User: How does an antibody grip a surface where nonpolar side chains lie among charged ones, on strands edged with backbone groups that need hydrogen-bond partners? The target is a T9SS type A sorting domain-containing protein from Calditrichota.

Target sequence: MTGVGWAAQNQIFSAADHSLPALQQNQPNPFKYSTRIEYQLPGTNQVILKIYNILGQEIKTLVNEIQNEGIYTVEWDGTDWQGSEVAGGIYFCRLHTGDLVQTRRIILLK

Starting antibody Fv: VH: EVQLVESGGGLVQPGGSLRLSCATSGYTIDDSFMHWMRQAPGKGLEWVAGILPYLDRTSYADSVKGRFTISVDKSKNTLYLQMNSLRAEDTAVYYCARRAQPWVEYRARDEIVWGQGTLVTVSS VL: DIQMTQSPSSLSASVGDRVTITCRASQDIGTNLNWYQQKPGKAPKLLIYYASFLQSGVPSRFSGSGSGTDYTLTISSLQPEDFATYYCQQDYSTRWTFGAGTKVEIK

The predicted pose of the binder on its target:
């Protein structure tokens, strides 16, 4: 039962497939308390990971730094920059790195 | 490639009306925040109006509220600014701009795009 | 509306100098801060978005930093073509606002 380990190794060693970063769907989704957001970088680049509401306003920046090749996990607890809980509903997690933008829809339950 | 081209500027008398157009290409206007800005001669940049086409939500700077109307024609992928009751202080170069909505995936260079501007002169 | 206070309003510098322009927001806007360069008679040109991301085709001597309320645009070695007016702009709100601009003059 090592298929997960092999897939993780294959993702790392398939760095030859560095044409695109890979932003995963958050888990759990929908979520009540916190959700995990995972992404993969094929090389060193500046990374910004933001949460937006349906009006296109930023709720929070989860990542804003230069990161090396690898797999990253970040959590969002449904709060804004000030630590205040946001309303339940639809949000977007948006990964911006290099010349590429990827987005996943997040559903927050209250 | 995302492109914005403004047109419809010109000379108009105070109290007159003018409609500006912003032809857009390279994306669906529903996937955008659309904005009008202006710059009076020798002055800084000023936001005028914005529209969220997919929710049909508009907003206006206080200086133009009640006189200007922002709108879109989704079938023509075109943004408009209807300017009524024009005043001398509305004299400016008007720019349209597009910001991508957060659900749009693309290359980063298209996050925010501006047009080249169209001159509106309000003078007796 | 979110007020953007930009300083200085103008500066003079020599080719090769490091130039720093600052922008302060009246509230926390995170990284929702853009920088523009504008030359006389031209449309504004986007230099920096998300406070620190360099727009494609912009020379690497330009850099941006900051988050929250305080932001900086830096030109590491001023070139003759960098003579222009620079604006910060917030897009945290659907109602965009701009700083008053900084005119950079070459001595």
């Amino acid at each position: 039962m090592t298929g997960v380990g092999w897939a993780a190794q294959n993702q790392i060693f398939s760095a030859a497939d560095h044409s695109l970063p890979a932003l995963q769907q958050n888990q759990p989704n929908p979520f009540k308390y916190s959700t995990r957001i995972e992404y993969q970088l094929p090389g060193t680049n500046q990374v910004i990971l933001k949460i937006y509401n349906i009006l296109g306003q930023e709720i929070k920046t989860l990542v804003n730094e230069i990161q090396n090749e690898g797999i990253y996990t970040v959590e969002w607890d449904g709060t804004d920059w000030q630590g205040s809980e946001v309303a339940g509903g639809i949000y977007f997690c948006r990964l911006h790195t290099g010349d590429l933008v990827q987005t996943r829809r997040i559903i927050l339950l209250k | 490639e995302v492109q914005l081209v403004e047109s419809g500027g010109g000379l108009v008398q105070p109290g007159g009306s003018l409609r500006l157009s912003c032809a857009t290409s390279g994306y669906t206007i529903d996937d955008s925040f659309m904005h009008w800005m202006r710059q009076a001669p020798g002055k800084g940049l000023e936001w005028v109006a914005g529209i969220l086409p997919y929710l049909d939500r508009t907003s206006y700077a206080d200086s133009v509220k009640g006189r200007f109307t922002i709108s879109v024609d989704k079938s023509k992928n075109t943004l408009y600014l209807q300017m009524n009751s024009l005043r001398a202080e509305d004299t400016a170069v008007y720019y349209c701009a597009r910001r991508a909505q957060p659900w749009v995936e693309y290359r980063a260079r298209d996050e925010i795009v501006w047009g080249q501007g169209t001159l509106v002169t309000v003078s007796s | 509306d979110i007020q953007m206070t930009q300083s200085p309003s103008s500066l003079s510098a020599s080719v090769g100098d490091r130039v720093t322009i600052t922008c302060r927001a009246s509230q926390d806007i995170g990284t929702n801060l853009n920088w523009y360069q504008q030359k006389p008679g031209k449309a504004p040109k986007l230099l920096i978005y998300y406070a620190s991301f360099l727009q494609s085709g912009v020379p690497s001597r330009f850099s941006g930093s900051g988050s929250g309320t305080d932001y900086t645009l830096t030109i590491s070695s001023l070139q003759p073509e960098d003579f222009a007016t620079y604006y910060c702009q917030q897009d945290y709100s659907t109602r965009w606002t701009f700083g008053a601009g900084t005119k950079v003059e070459i001595k």

Model: It has to fit the nonpolar patches while satisfying the polar groups it buries. All structures and binding changes here are computed, and none is confirmed by measurement. HC and LC mark the antibody's heavy and light chains, numbered sequentially along each. The starting Fv is the first baseline.

User: Would a variant with HC W103D and E105Q, in CDR-H3, bind more weakly or more strongly than the baseline?

Model: Much more weakly, the predictions say. HC W103 rests on target F92, while HC E105 pairs with target R104 and hydrogen-bonds to the T103 backbone. The variant has no reliable pose. Putting a charge against an aromatic ring may be costly, though the replacements are not separated.

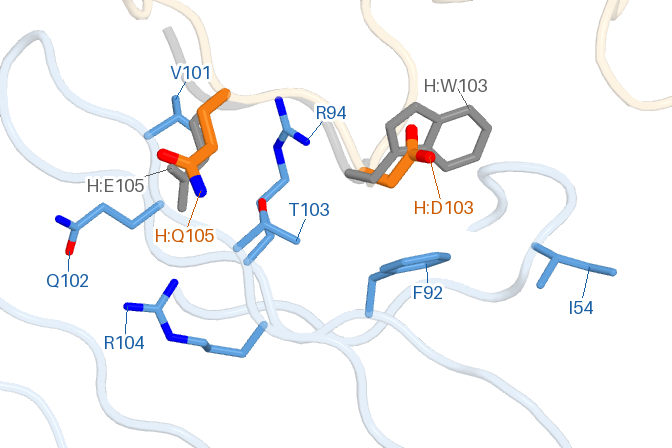
HC W103D and E105Q, overlaid on the earlier pose near target F92, T103 and R104, with old side chains gray, new ones orange and target residues blue. The close-ups each come from a single predicted structure, whose polar contacts are dashed; only those that persist from model to model count as bonds in the text.

User: Is HC P102E with R109H better, worse or a tie?

Model: Far worse, as modelled. HC P102 nestles against target Y52, G56 and F92, and its backbone bonds to R94 and T103; HC R109 only grazes target D99. No dependable pose remains. Glutamate plausibly sacrifices both proline's nonpolar fit and its control of loop shape.

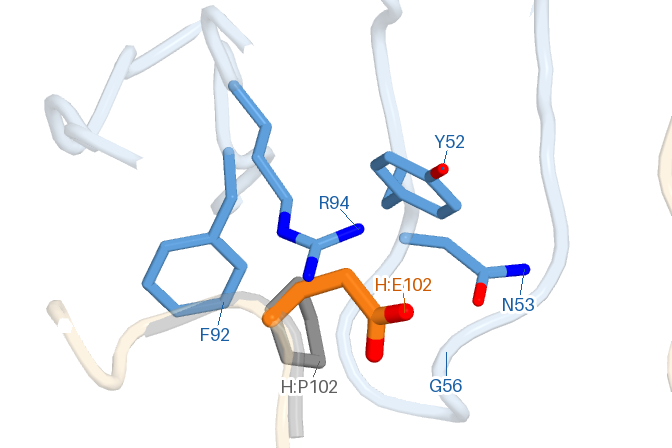
HC P102E beside target Y52, G56, F92 and R94.

User: How do LC N32F, Y50I and F53T change affinity?

Model: They are predicted to lower it sharply. In CDR-L1, LC N32 hydrogen-bonds to target E58. In CDR-L2, LC Y50 and F53 cover target I48 and H96, with the tyrosine also reaching K50 and Y52. The variant's placement is uncertain, perhaps because it lacks both rings and the amide.

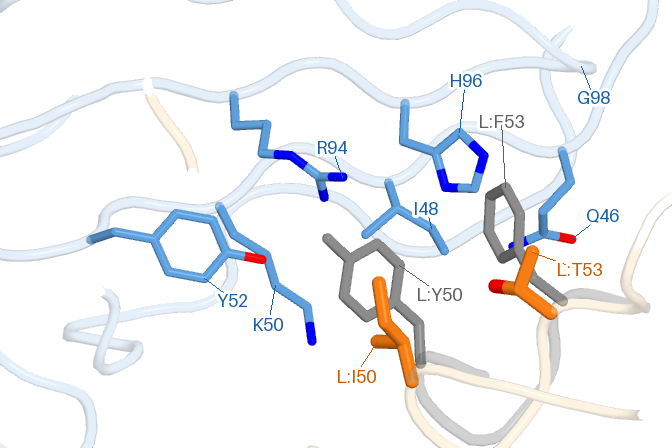
LC Y50I and F53T near target I48, K50 and H96.

User: Would LC I29V with G30D, in CDR-L1, bind more weakly or more strongly?

Model: Probably neither; the prediction is roughly equal. LC V29 loses a faint touch on target E58. Where glycine has no steady contact, LC D30 forms a salt bridge with target K50 and a hydrogen bond with T61. It also approaches the negative target E58, which may cancel the gain. The baseline stays.

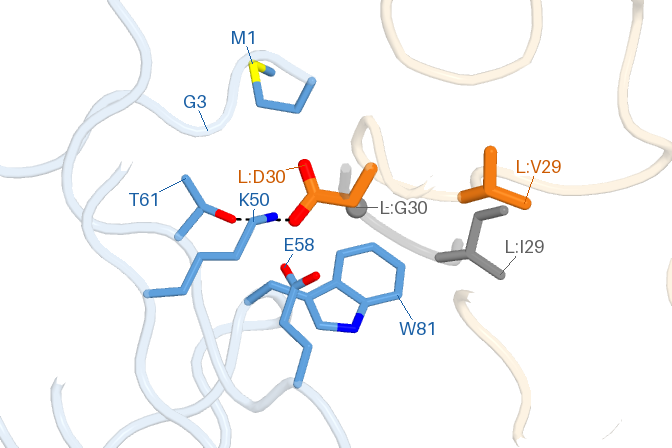
LC I29V and G30D near target K50, E58 and T61.

User: Better, worse or tie for HC E105D with Y106V?

Model: Far better in the predictions, so this becomes the baseline. HC D105 keeps the contacts with target Q102 and the T103 backbone but loses the R104 salt bridge. HC V106 gives up a hydrogen bond to target R94, retains backbone pairing with V101 and now packs against it. HC R57 also leaves target L55. Valine favors extended backbones and may suit this pairing, but either replacement could be responsible.

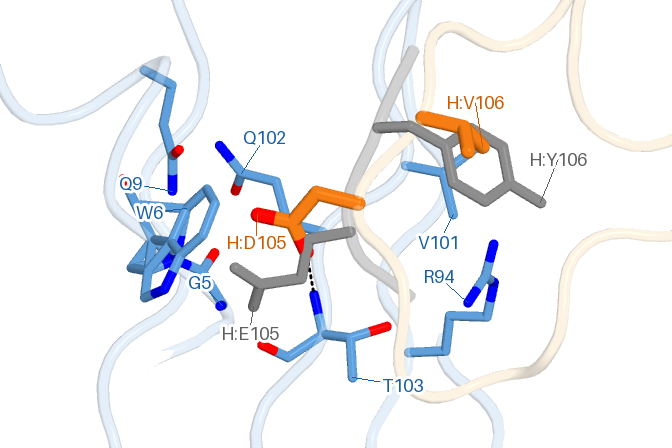
HC E105D and Y106V near target V101, Q102 and T103, with the old binder overlaid on the new pose.

User: What do LC N32G, Y50R and F53L do to affinity?

Model: The expected drop is large, and the pose becomes unreliable. Glycine cannot supply the side-chain bond to target E58, and both rings over target I48 and H96 disappear. Arginine might also be repelled by target K50.

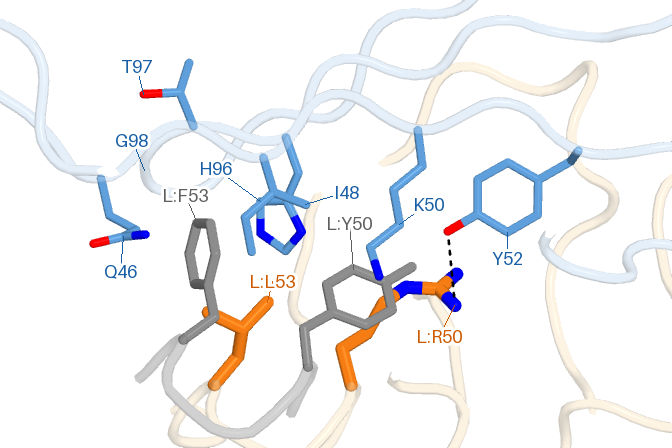
LC Y50R and F53L near target I48, K50 and H96.

User: Weaker or stronger with HC W103S, HC D105Y and LC N32H?

Model: Much weaker, by prediction. The original residues contact target F92, Q102 and T103, and E58, respectively; the variant has no trustworthy pose. Serine is probably too small to cover target F92, while tyrosine may crowd the strand.

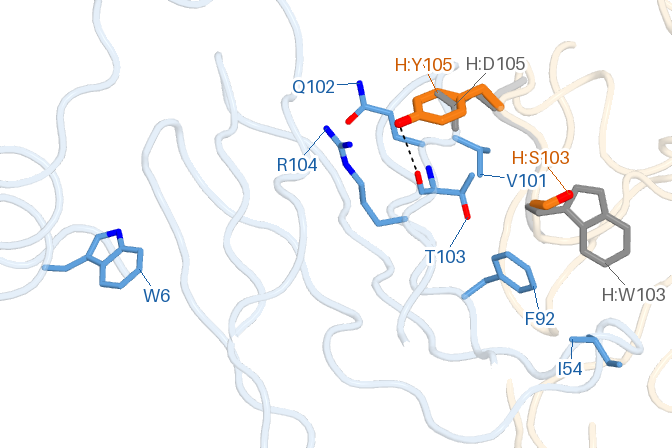
HC W103S and D105Y near target F92, Q102 and T103.

User: How would you tag HC L52Y with LC T31I and N32G?

Model: Far worse, as computed, with no settled pose. HC L52, in CDR-H2, only brushes target L55, but LC T31 and N32 hydrogen-bond to target K50 and E58. The new side chains cannot, which may leave those charges poorly satisfied.

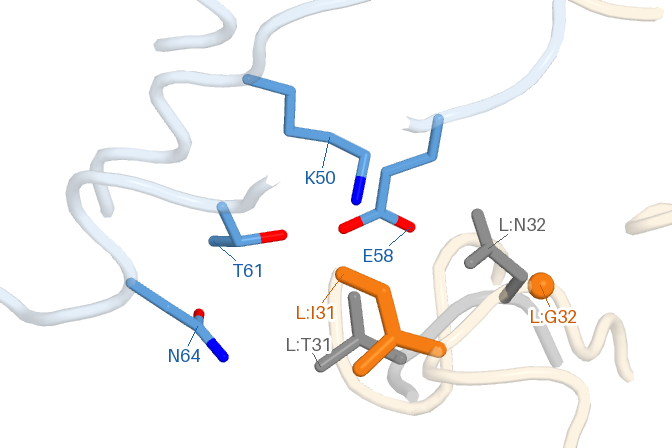
LC T31I and N32G near target K50 and E58.

User: How does affinity respond to HC R107F, HC A108P and LC Y49F?

Model: It is predicted to fall steeply. HC R107's salt bridge with target D99 goes, and phenylalanine finds no steady partner. HC P108 packs on target H96, D99 and V101 but loses alanine's backbone bond to D99, consistent with proline lacking an NH. Framework LC F49 still contacts target H96, while HC D105 slips off target Q102. The added packing apparently cannot repay the polar losses.

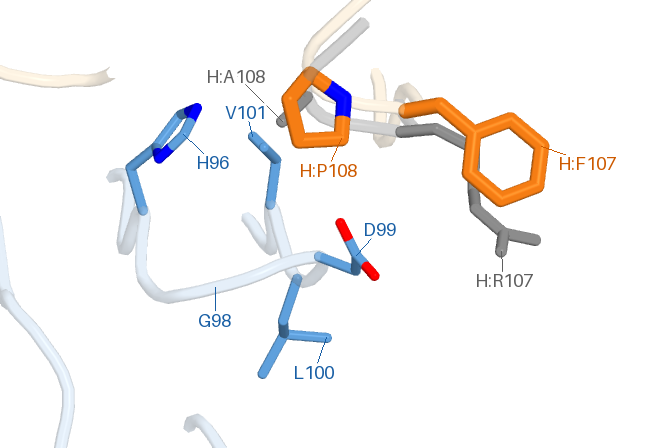
HC R107F and A108P near target H96, D99 and V101.

User: Would HC T28N with LC Y92R bind more weakly or more strongly?

Model: Neither; they are modelled as about equal. HC position 28, in CDR-H1, has no steady contact either way. In CDR-L3, LC R92 trades tyrosine's slight touch on target W81 for a hydrogen bond to the E58 backbone. Neither replacement is kept.

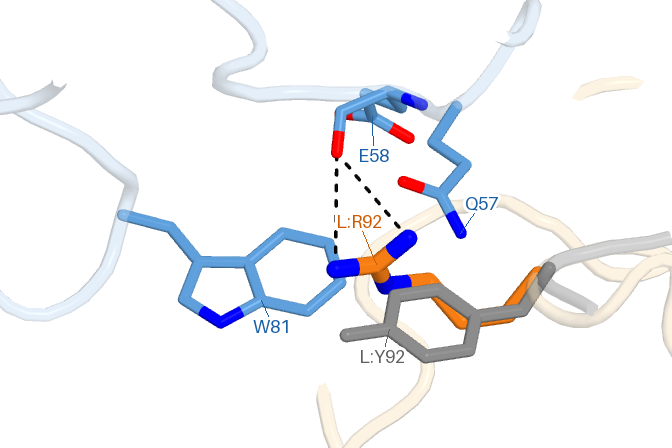
LC Y92R near target E58 and W81.

User: Better, worse or tie for HC D105S with LC Y50D and F53H?

Model: Worse, according to the predictions. HC S105 keeps the bond to target T103 but leaves Q102, and HC R107 loses its bridge to target D99. LC H53 preserves phenylalanine's contacts. LC D50 still touches target I48 and gains a salt bridge with K50, yet loses H96 and Y52. Charge pairing may be a poor substitute for a broad ring here.

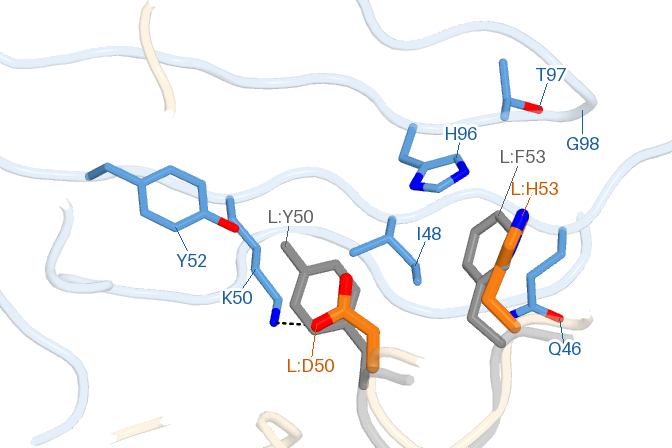
LC Y50D and F53H near target I48, K50 and H96.

User: How do HC Y54E and LC N32F change affinity?

Model: They likely lower it greatly, as modelled, leaving no credible pose. HC Y54, in CDR-H2, only skims target I54, whereas LC N32 bonds to target E58. Losing that amide is a recurring suspect, although the new charge near isoleucine could also hurt.

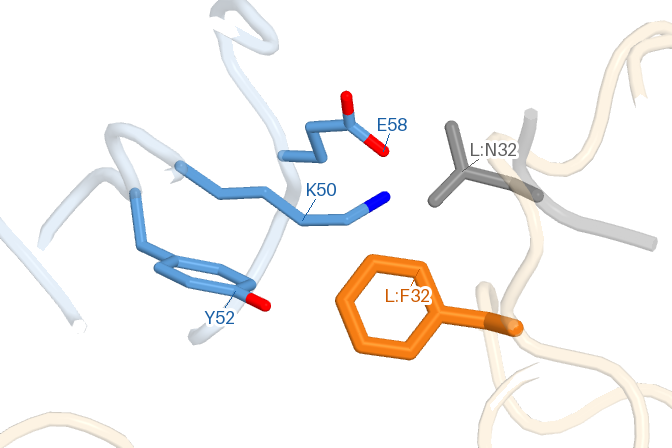
LC N32F near target K50, Y52 and E58.

User: Weaker or stronger with HC R109Q, LC Y50F and LC L54M?

Model: Roughly equal, by prediction, so the baseline holds. HC Q109 and LC M54 gain only glancing contact with target D99 and Q46. LC F50 loses the hydrogen bond to target Y52 but still covers I48, K50 and H96, suggesting that the ring matters more than its hydroxyl.

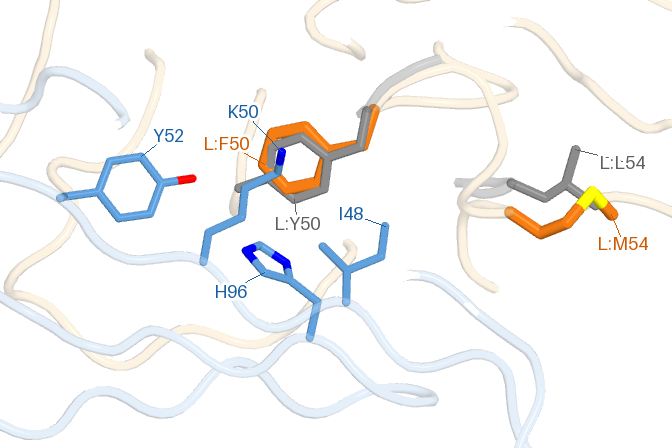
LC Y50F and L54M, with target I48, K50, Y52 and H96.

User: What tag goes on HC L52N and Y54F with LC Y92R?

Model: Better, as computed, and all three are kept. HC N52 grazes target L55 just as leucine does. HC F54 exchanges a faint touch on target I54 for packing on V4, and HC L55 gains contact with target L55. LC R92 leaves target W81 for a salt bridge with E58. Since LC Y92R also appears in a tie, any benefit may depend on its companions.

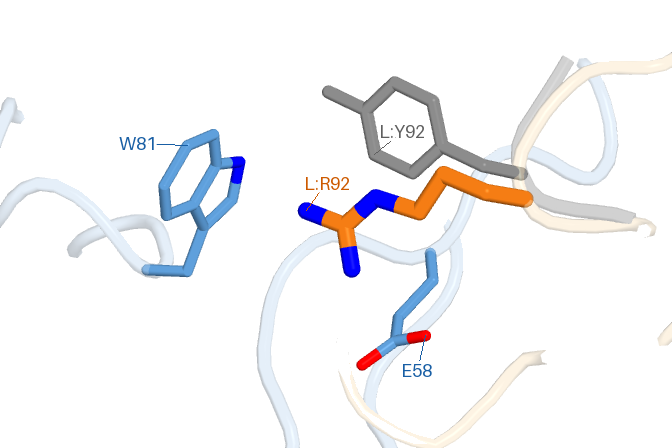
LC Y92R near target E58 and W81.

User: Which design is best overall?

Model: That last variant, predicted to bind far better than the start. It carries HC L52N, Y54F, E105D and Y106V, plus LC Y92R.

Final sequence: VH: EVQLVESGGGLVQPGGSLRLSCATSGYTIDDSFMHWMRQAPGKGLEWVAGINPFLDRTSYADSVKGRFTISVDKSKNTLYLQMNSLRAEDTAVYYCARRAQPWVDVRARDEIVWGQGTLVTVSS VL: DIQMTQSPSSLSASVGDRVTITCRASQDIGTNLNWYQQKPGKAPKLLIYYASFLQSGVPSRFSGSGSGTDYTLTISSLQPEDFATYYCQQDRSTRWTFGAGTKVEIK

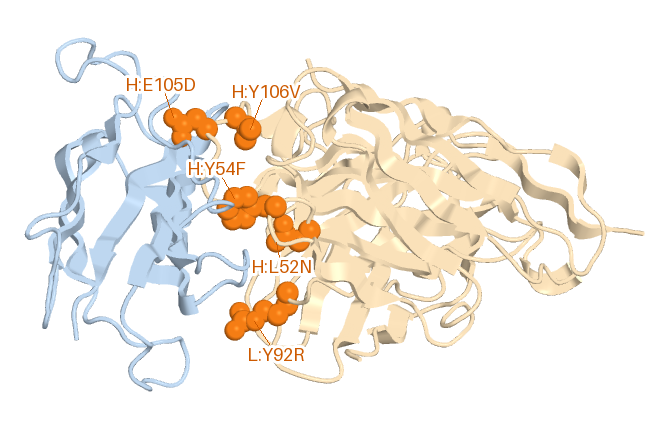
The final complex, with the target pale blue, the binder pale orange and changed side chains as orange spheres.

User: What does this target want from a binder?

Model: The predictions favor a CDR-H3 that bonds along the target backbone at D99, V101 and T103. They favor proline at HC 102 and tryptophan at HC 103 against target F92, aspartate at HC 105 with valine at HC 106, and an intact backbone NH at HC 108. HC R107 and E111 complement target D99 and R94.

On the light chain, they favor aromatic rings at LC 50 and 53 over target I48 and H96, and small hydrogen-bonding side chains at LC 31 and 32 for target K50 and E58. At the edges, HC F54 and LC R92 suit target V4 and E58.

The changes to avoid appear to be charges against the target F92 patch, proline at HC 108, loss of the CDR-L2 rings and replacement of LC N32. Every variant combines replacements, so these individual preferences remain inferences.